The target was a putative XRE-family transcriptional regulator from Cyanophyceae.

Target sequence, possibly a single domain: MIKNNIKSLMEAQGLTRYRLWKDTKLNRETAYRLYDDPDYIPSKSVMECLWKTYRWQPAQYIFCIPEELTQQAV

Starting nanobody, numbered sequentially along the chain: QVQLQESGGGLVQAGGSLRLSCAASGSLSGFFQMGWYRQAPGKEREFVAGISDDGRTFYADSVKGRFTISRDNAKNTVYLQMNSLKPEDTAVYYCAVVFFRRAGGSYPGGGLEYYWGQGTQVTVSS

The predicted pose of the binder on its target:
């Protein structure tokens, strides 16, 4: 399964959903979904925005996880 | 394995300054962040400041403009300059290293890996 862990990355850096929205200038739904939905796979343009804003490499927040572990991430 | 040693805590009057240091022993490579968290009695541990492996800095809103984080890459040491201290800053301050590991064959489950120091007490009297 492919997941994002943007929530954990944000918590490590003291970032809230609101701050992500304001800093990235993404639409609010997309910004909040990055935090709220570990099944959301951001588009190329969203990942480039995260890079420009925070210098996050995709490898820091996009993971392949064994299926038995991904069932726990709801 | 990473071990962390904090120093520089103590008692200071409101409006004063302290400088915390944290030296990391062990290997720091890949995507990582060094930083500071704090925990006041009866409260959850909260993020204070961090500096990533590429030098970007992050601050909690409550400390922006008063605290400055910096890092000496050659010594794997991070510093927190705390100015204009307030009684609300009273807490145990913990140094941390966070590794941003790629999930996959080597790390099923994915996610962040934290290493913590023992903590240093900062007390700000009014």
């Amino acid at each position: 399964m492919i997941k994002n862990n943007i929530k954990s990355l944000m918590e490590a850096q003291g970032l809230t959903r609101y701050r992500l929205w304001k800093d990235t200038k993404l639409n609010r739904e997309t910004a909040y979904r990055l935090y709220d939905d570990p099944d959301y796979i951001p588009s190329k343009s969203v990942m480039e925005c995260l890079w420009k804003t925070y210098r996050w490499q995709p490898a820091q927040y996009i993971f392949c996880i064994p299926e038995e572990l991904t069932q726990q991430a709801v | 394995q990473v071990q962390l040693q904090e120093s520089g805590g103590g008692l200071v009057q409101a409006g004063g300054s302290l400088r915390l240091s944290c030296a990391a022993s062990g290997s720091l490579s890949g995507f990582f962040q060094m930083g500071w968290y704090r925990q006041a009695p009866g409260k959850e541990r909260e993020f204070v400041a961090g500096i990533s492996d590429d030098g970007r800095t992050f601050y909690a809103d409550s400390v922006k403009g008063r605290f400055t984080i910096s890092r000496d890459n050659a010594k794997n040491t991070v510093y927190l300059q705390m100015n204009s201290l307030k009684p609300e800053d009273t807490a145990v301050y913990y140094c941390a290293v966070v590794f941003f590991r790629r999930a996959g064959g080597s790390y099923p489950g994915g996610g962040l890996e934290y290493y913590w120091g023992q903590g240093t007490q900062v007390t700000v009297s009014s």

All structures and binding effects described here came from computation, and none was measured.

The first round changed binder Asp54 to Ser in CDR2, where the aspartate had only grazed target Arg55. Predicted binding was reduced, and the starting design remained the current lead. The variant could not be placed reliably on the target. Removing a negative charge near the arginine may have cost a useful attraction.

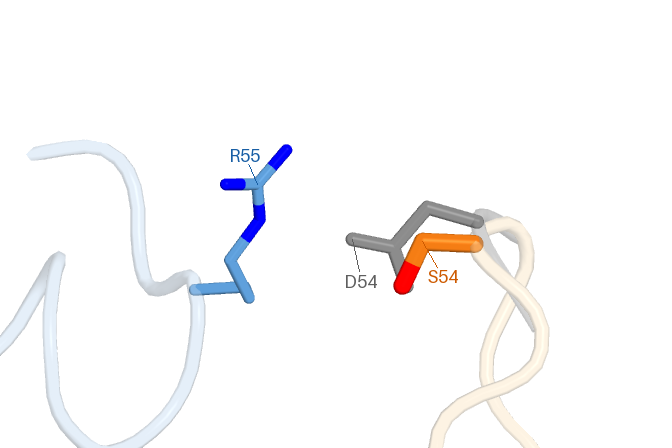
Binder Asp54 to Ser beside target Arg55, with the old side chain in gray, the new one in orange and the target in blue. Here and below, any dashes link polar atoms that lie close in one sampled model; the description keeps to bonds found in a majority of the models.

Binder Phe100, a CDR3 residue resting against target Leu9 and Gln60, was changed to Trp. Predicted binding was essentially unchanged, and the edit was not kept. Tryptophan met the same two residues, which suggested that the site had room for a larger ring but gained nothing from it.

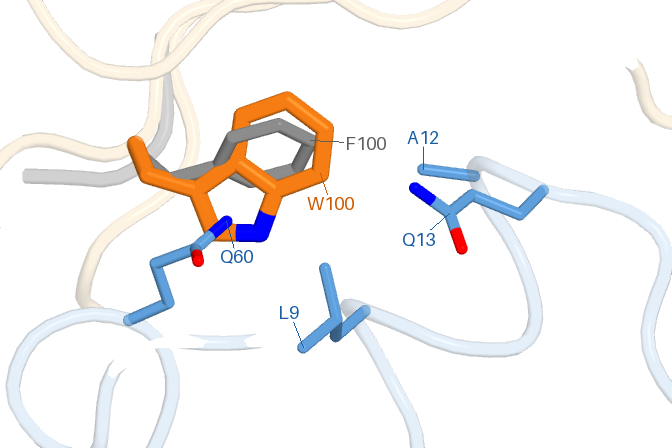
Binder Phe100 to Trp, with target Leu9, Ala12, Gln13 and Gln60.

The next round returned to the edge of target Arg55, changing binder Asp54 to His. The variant was a poorer predicted binder and was set aside. No dependable pose emerged. Histidine and serine differ in size but both lack a negative charge, pointing to the carboxylate as the useful feature.

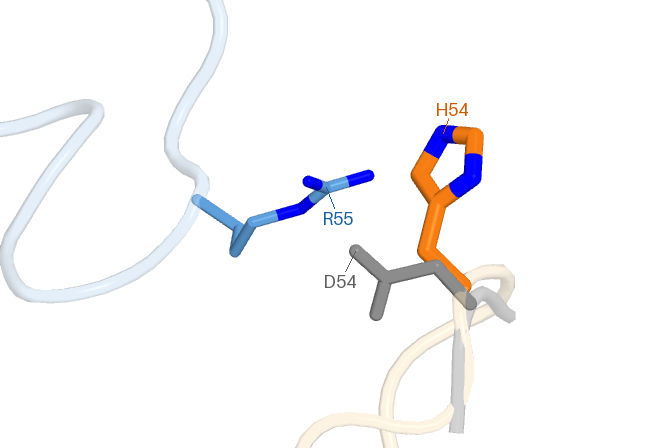
Binder Asp54 to His, near target Arg55.

Two CDR3 edits came together, Arg101 to Val and Ala103 to Lys. The arginine had brushed target Ala59 and Phe63, and the alanine target Cys64. Predicted affinity was lower, so neither was kept. The binding geometry became uncertain, and the loss could not be assigned to either edit alone.

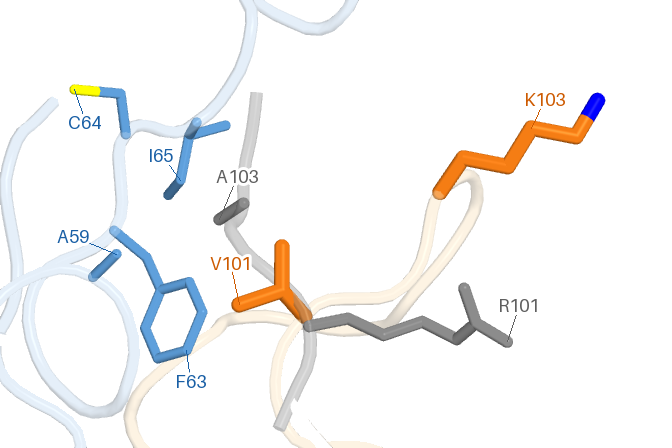
Binder Arg101 to Val and Ala103 to Lys, with target Ala59, Phe63, Cys64 and Ile65.

Binder Arg56 in CDR2 was changed to His. The arginine had hydrogen-bonded to the backbone of target Thr53 and Tyr54 while lying against Tyr54 and Arg55. Predicted binding was greatly improved, and this variant became the current lead. Histidine kept the packing without those hydrogen bonds. Elsewhere, binder Phe58 reached target Leu15 and Tyr54, and the backbone of binder Gly110 bonded to target Asn5. Removing the bulky guanidinium group may have let the whole binding face settle more closely.

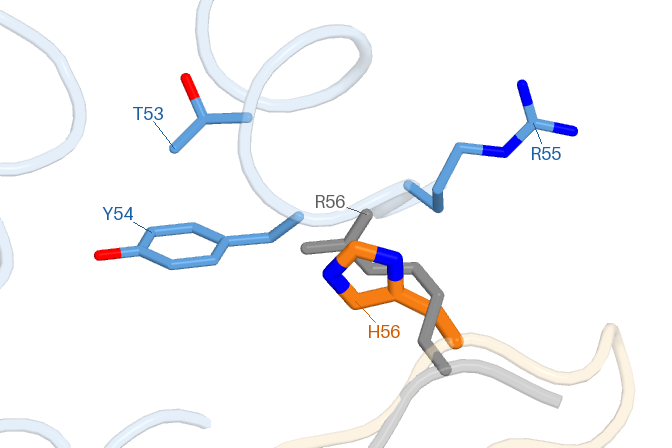
Binder Arg56 to His, with target Thr53, Tyr54 and Arg55.

In CDR3, binder Gly110 was changed to Ser, at the site of that backbone hydrogen bond to target Asn5. The edit was predicted to strengthen binding and joined His56 in the current lead. Serine made no lasting target contact, but binder Pro108 now leaned on target Phe63. Since serine allows fewer backbone conformations than glycine, the benefit may have come through loop shape.

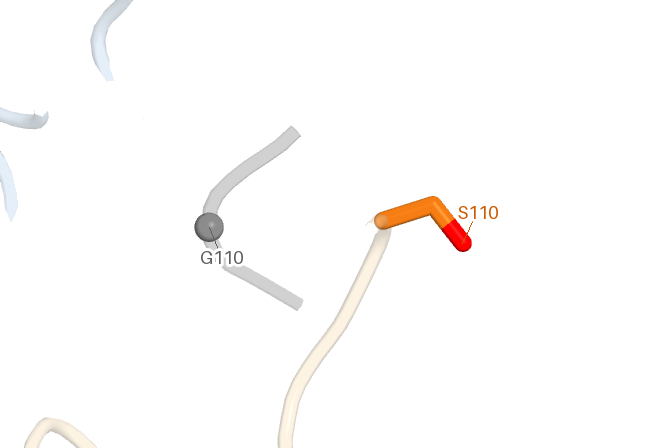
Binder Gly110 to Ser, with the old binder overlaid on the new pose and no target residue near enough to draw.

The following round changed binder Phe31 to Val in CDR1, where the ring had covered target Gln57, Ala59 and Gln60. This variant was predicted to bind worse and was dropped. Valine had no consistent contact with the target. Although hydrophobic, it was probably too short to reach the patch.

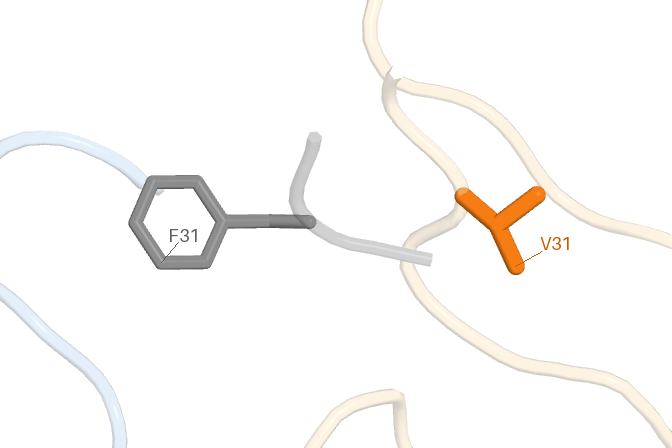
Binder Phe31 to Val, with the old binder superposed on the new pose and no target residue within drawing range.

Binder His56, lying against target Tyr54 and Arg55, was changed back to Arg. Predicted affinity was much lower, and histidine stayed. Arginine recovered its hydrogen bonds to the backbone of target Thr53 and Tyr54, but a salt bridge that the current lead had between binder Asp54 and target Arg55 disappeared. The extra hydrogen bonds apparently came at the expense of a better CDR2 arrangement.

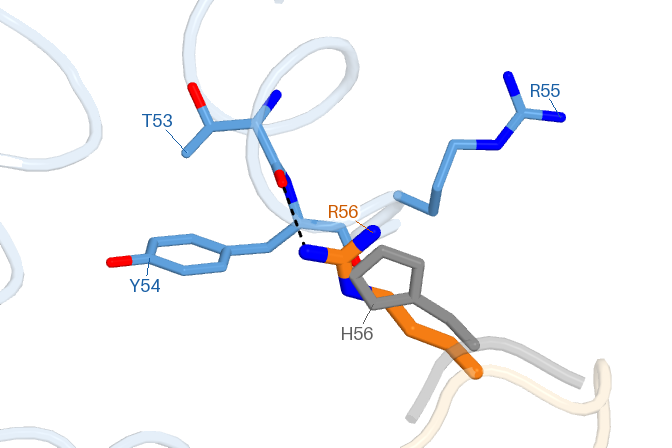
Binder His56 to Arg, with target Thr53, Tyr54 and Arg55.

Binder Pro108, the CDR3 residue against target Phe63, was changed to Ile. The edit was predicted to weaken binding and was not retained. Isoleucine touched target Leu69 instead, and binder Tyr107 lost its contact with target Ile65. Proline's rigid ring may have held this stretch in a shape that served both binder residues.

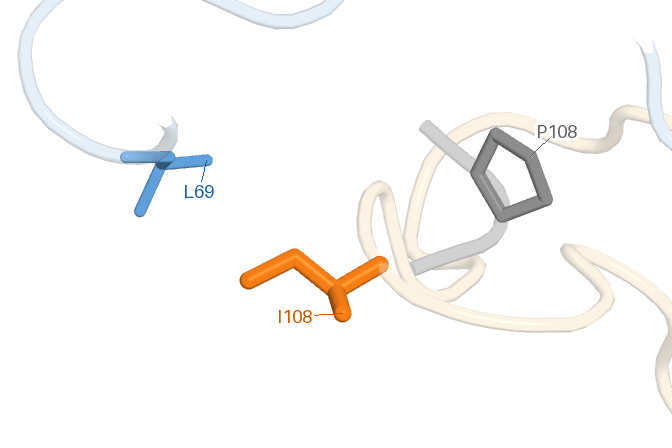
Binder Pro108 to Ile near target Leu69, with the old binder overlaid on the new pose.

Next came binder Arg101 to Leu. In the current lead, the arginine hydrogen-bonded to the backbone of target Ala59 and Ile62 and lay along Phe63. Predicted binding was reduced, so arginine remained. Leucine touched only target Ala59. Its shorter side chain has no hydrogen-bond donors, which likely explained the loss and was consistent with the earlier valine-containing variant.

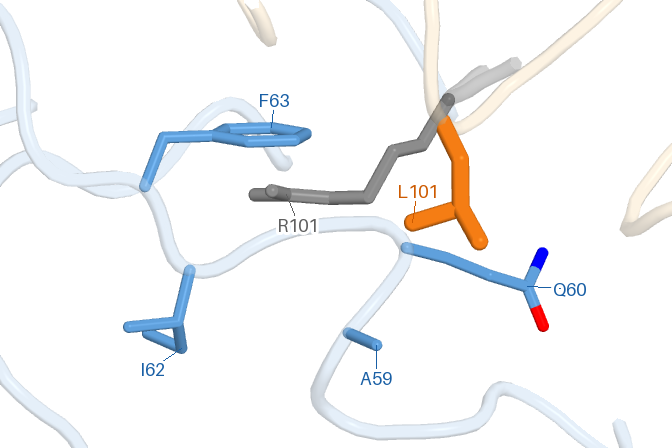
Binder Arg101 to Leu, with target Ala59, Gln60, Ile62 and Phe63.

Binder Tyr114, near the end of CDR3 and in only glancing contact with target Ala12, was changed to Gly. The result was a much poorer predicted binder, which was discarded. It had no well-defined placement on the target. So faint a contact could hardly explain the drop, and the ring may instead have supported CDR3 itself.

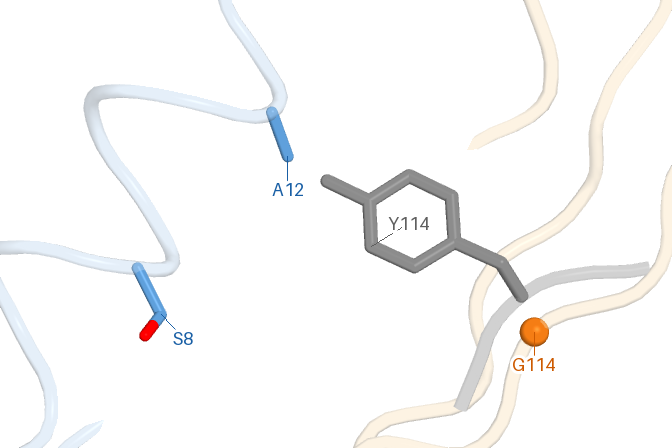
Binder Tyr114 to Gly near target Ser8 and Ala12, with the variant overlaid on the earlier design's pose.

Another CDR3 round changed binder Tyr107, which sat against target Ile65 and Pro66, to Asp. Predicted affinity was lower, and the current lead stood. Aspartate held no stable target contact, and binder Pro108 left target Phe63. Binder Arg101 gained contact with target Gln60, and the backbone of binder Ser110 bonded to target Asn5, but these did not compensate. A small charged group was probably ill suited to this nonpolar surface.

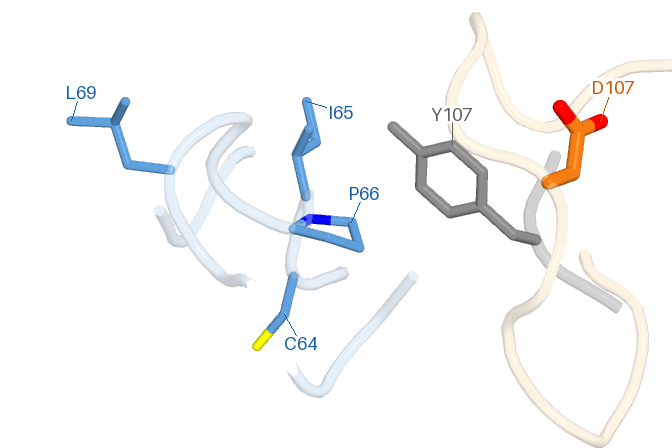
Binder Tyr107 to Asp, with target Cys64, Ile65, Pro66 and Leu69.

In CDR1, binder Gln33 was changed to Met. Its amide had hydrogen-bonded to target Gln13 and to the backbone of target Ala12. This was predicted to weaken binding sharply and was not carried forward. The variant lacked a trustworthy pose. Methionine has similar reach but cannot replace the amide's hydrogen bonds, which likely helped anchor the binder.

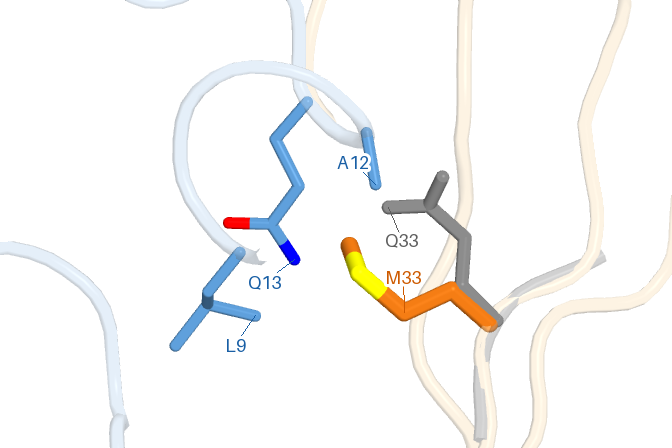
Binder Gln33 to Met near target Leu9, Ala12 and Gln13, with the variant superposed on the earlier design's pose.

Binder Phe31 was then changed to His at the patch formed by target Gln57, Ala59 and Gln60. The variant was predicted to bind far worse, and phenylalanine stayed. Histidine retained only the Gln60 contact. Taken with valine, this suggested that the patch needed both size and hydrophobicity, and that a smaller polar ring would not serve.

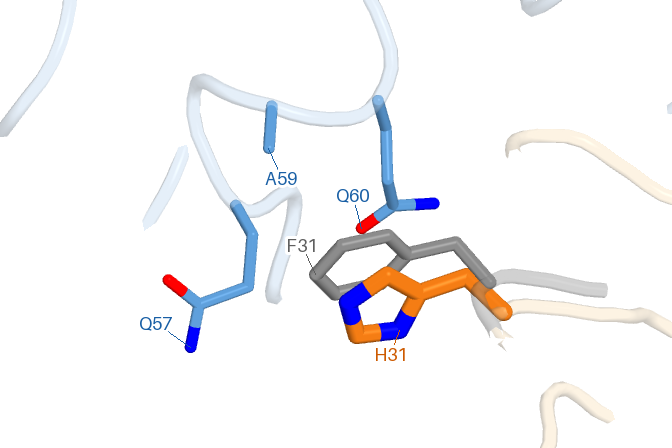
Binder Phe31 to His, with target Gln57, Ala59 and Gln60.

Binder Gln33, the hydrogen-bond partner of target Ala12 and Gln13, was changed to His. Predicted binding was greatly reduced, leaving the current lead in place. Histidine preserved the bond to the Ala12 backbone but merely rested against Gln13. Both replacements tried here fitted a need for a flexible amide able to make the two bonds at once.

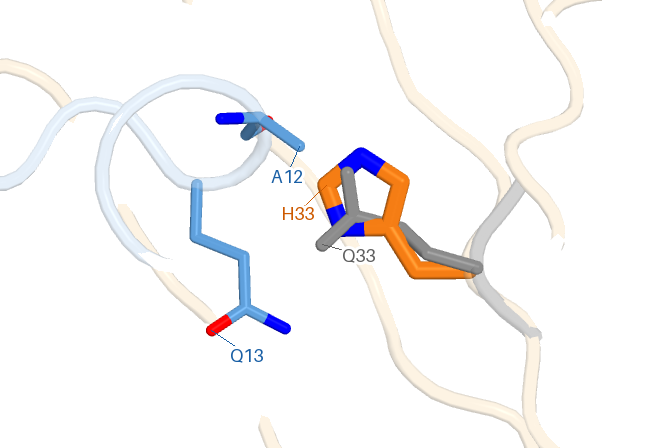
Binder Gln33 to His, with target Ala12 and Gln13.

One round combined binder His56 to Lys with Tyr114 to Phe. The histidine had lain against target Tyr54 and Arg55, while the tyrosine skimmed target Ala12. Predicted affinity was higher, and both edits entered the current lead. Each new residue kept its predecessor's contacts. The gains appeared elsewhere, as binder Pro108 met target Asn5 and the backbone of binder Gly109 hydrogen-bonded to target Asn5 and Ser8. Neither edit could be credited separately. Still, lysine's presence suggested that arginine's drawback at binder position 56 was its shape or bonding pattern more than its charge.

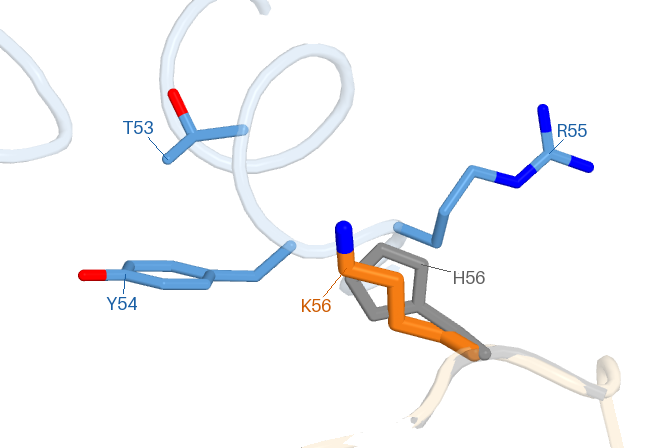
Binder His56 to Lys, with target Thr53, Tyr54 and Arg55.

Binder Phe100, by now nestled against target Leu9, Ala12 and Gln13, was changed to Tyr. This produced a far poorer predicted binder, and the edit was dropped. No reliable binding geometry was found. Because the larger tryptophan had been tolerated in the starting design, size alone was an unlikely cause. The hydroxyl may have pointed into a spot with no room or partner for it.

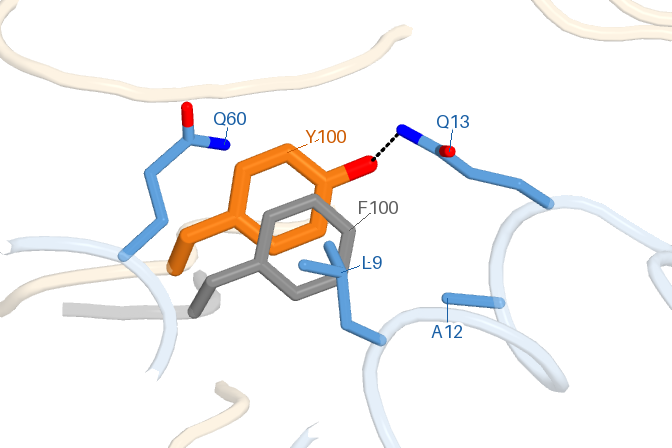
Binder Phe100 to Tyr, with target Leu9, Ala12, Gln13 and Gln60.

Binder Leu112 in CDR3, which leaned on target Ser8, was changed to Glu. Predicted affinity was much lower, so leucine was retained. The variant's position on the target was uncertain. Burying a carboxylate against this helix without a positive partner would be costly, which may have accounted for the result.

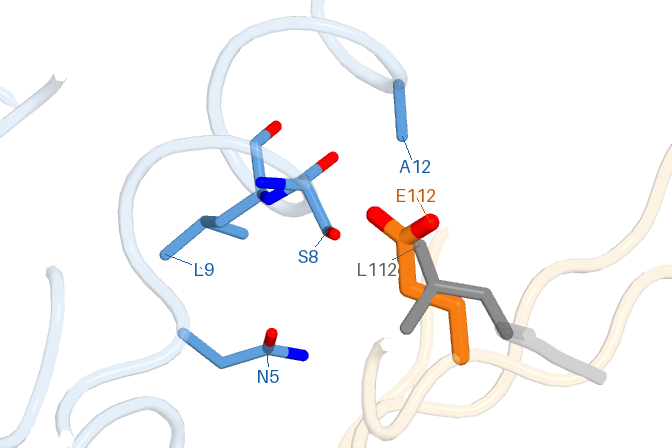
Binder Leu112 to Glu near target Asn5, Ser8, Leu9 and Ala12, with the variant overlaid on the earlier design's pose.

Binder Phe31 to Thr was paired with Tyr107 to Leu. The phenylalanine had covered target Gln57, Ala59 and Gln60, and the tyrosine now spanned target Lys3, Asn5, Phe63 and Ile65. Together the edits were predicted to weaken binding greatly, and neither was kept. The binder shifted, with threonine just grazing target Gln60 and leucine making no persistent contact. Binder Arg101 lost both backbone hydrogen bonds, and binder Pro108 left target Asn5. Removing two broad rings probably loosened the interface, though their shares could not be separated.

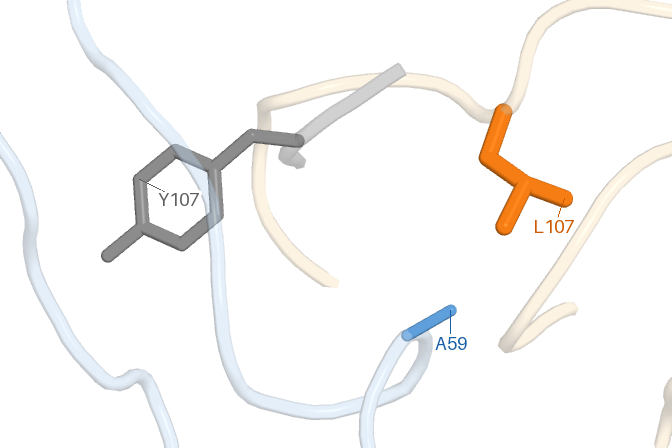
Binder Tyr107 to Leu near target Ala59, with the old binder superposed on the new pose.

The best design overall carried Arg56 to Lys, Gly110 to Ser and Tyr114 to Phe. It was predicted to bind far better than the starting nanobody, with moderate confidence in the modelled interface.

Its sequence: QVQLQESGGGLVQAGGSLRLSCAASGSLSGFFQMGWYRQAPGKEREFVAGISDDGKTFYADSVKGRFTISRDNAKNTVYLQMNSLKPEDTAVYYCAVVFFRRAGGSYPGSGLEFYWGQGTQVTVSS

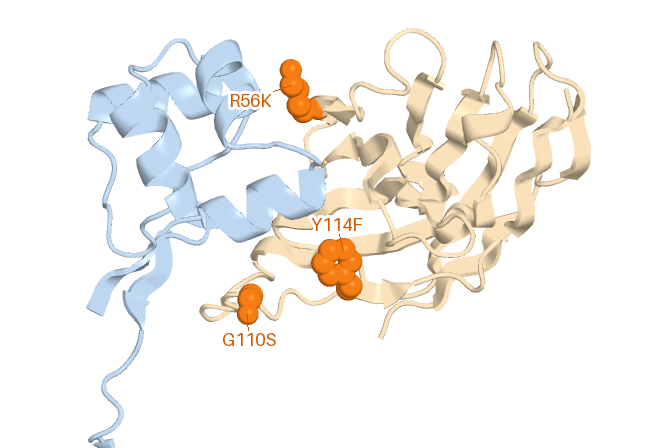
The final complex, with the target in pale blue, the binder in pale orange and side chains that differ from the start as orange spheres.

The predictions favored a binder that combined broad rings with well-placed polar groups. Along the target helix from Ser8 to Gln13, they favored binder Gln33 for its hydrogen bonds, Phe100 for nonpolar packing and Leu112 over an acidic residue. Framework residues Tyr37 and Phe47 also met this stretch, though neither was varied. Around target Gln57 to Ile65, the preferred binder residues were the large hydrophobic Phe31, the backbone-bonding Arg101, the aromatic Tyr107 and the rigid Pro108. Near target Tyr54 and Arg55, the predictions favored acidic Asp54 in the binder, with histidine or lysine at position 56, the latter tested only alongside Phe114. Serine at binder position 110 and a ring at 114 appeared to help indirectly.

The changes to avoid, by these predictions, were arginine at binder position 56, tyrosine at 100, glycine at 114, acidic residues at 107 or 112, smaller side chains at 31, and loss of the polar groups at 33, 54 or 101.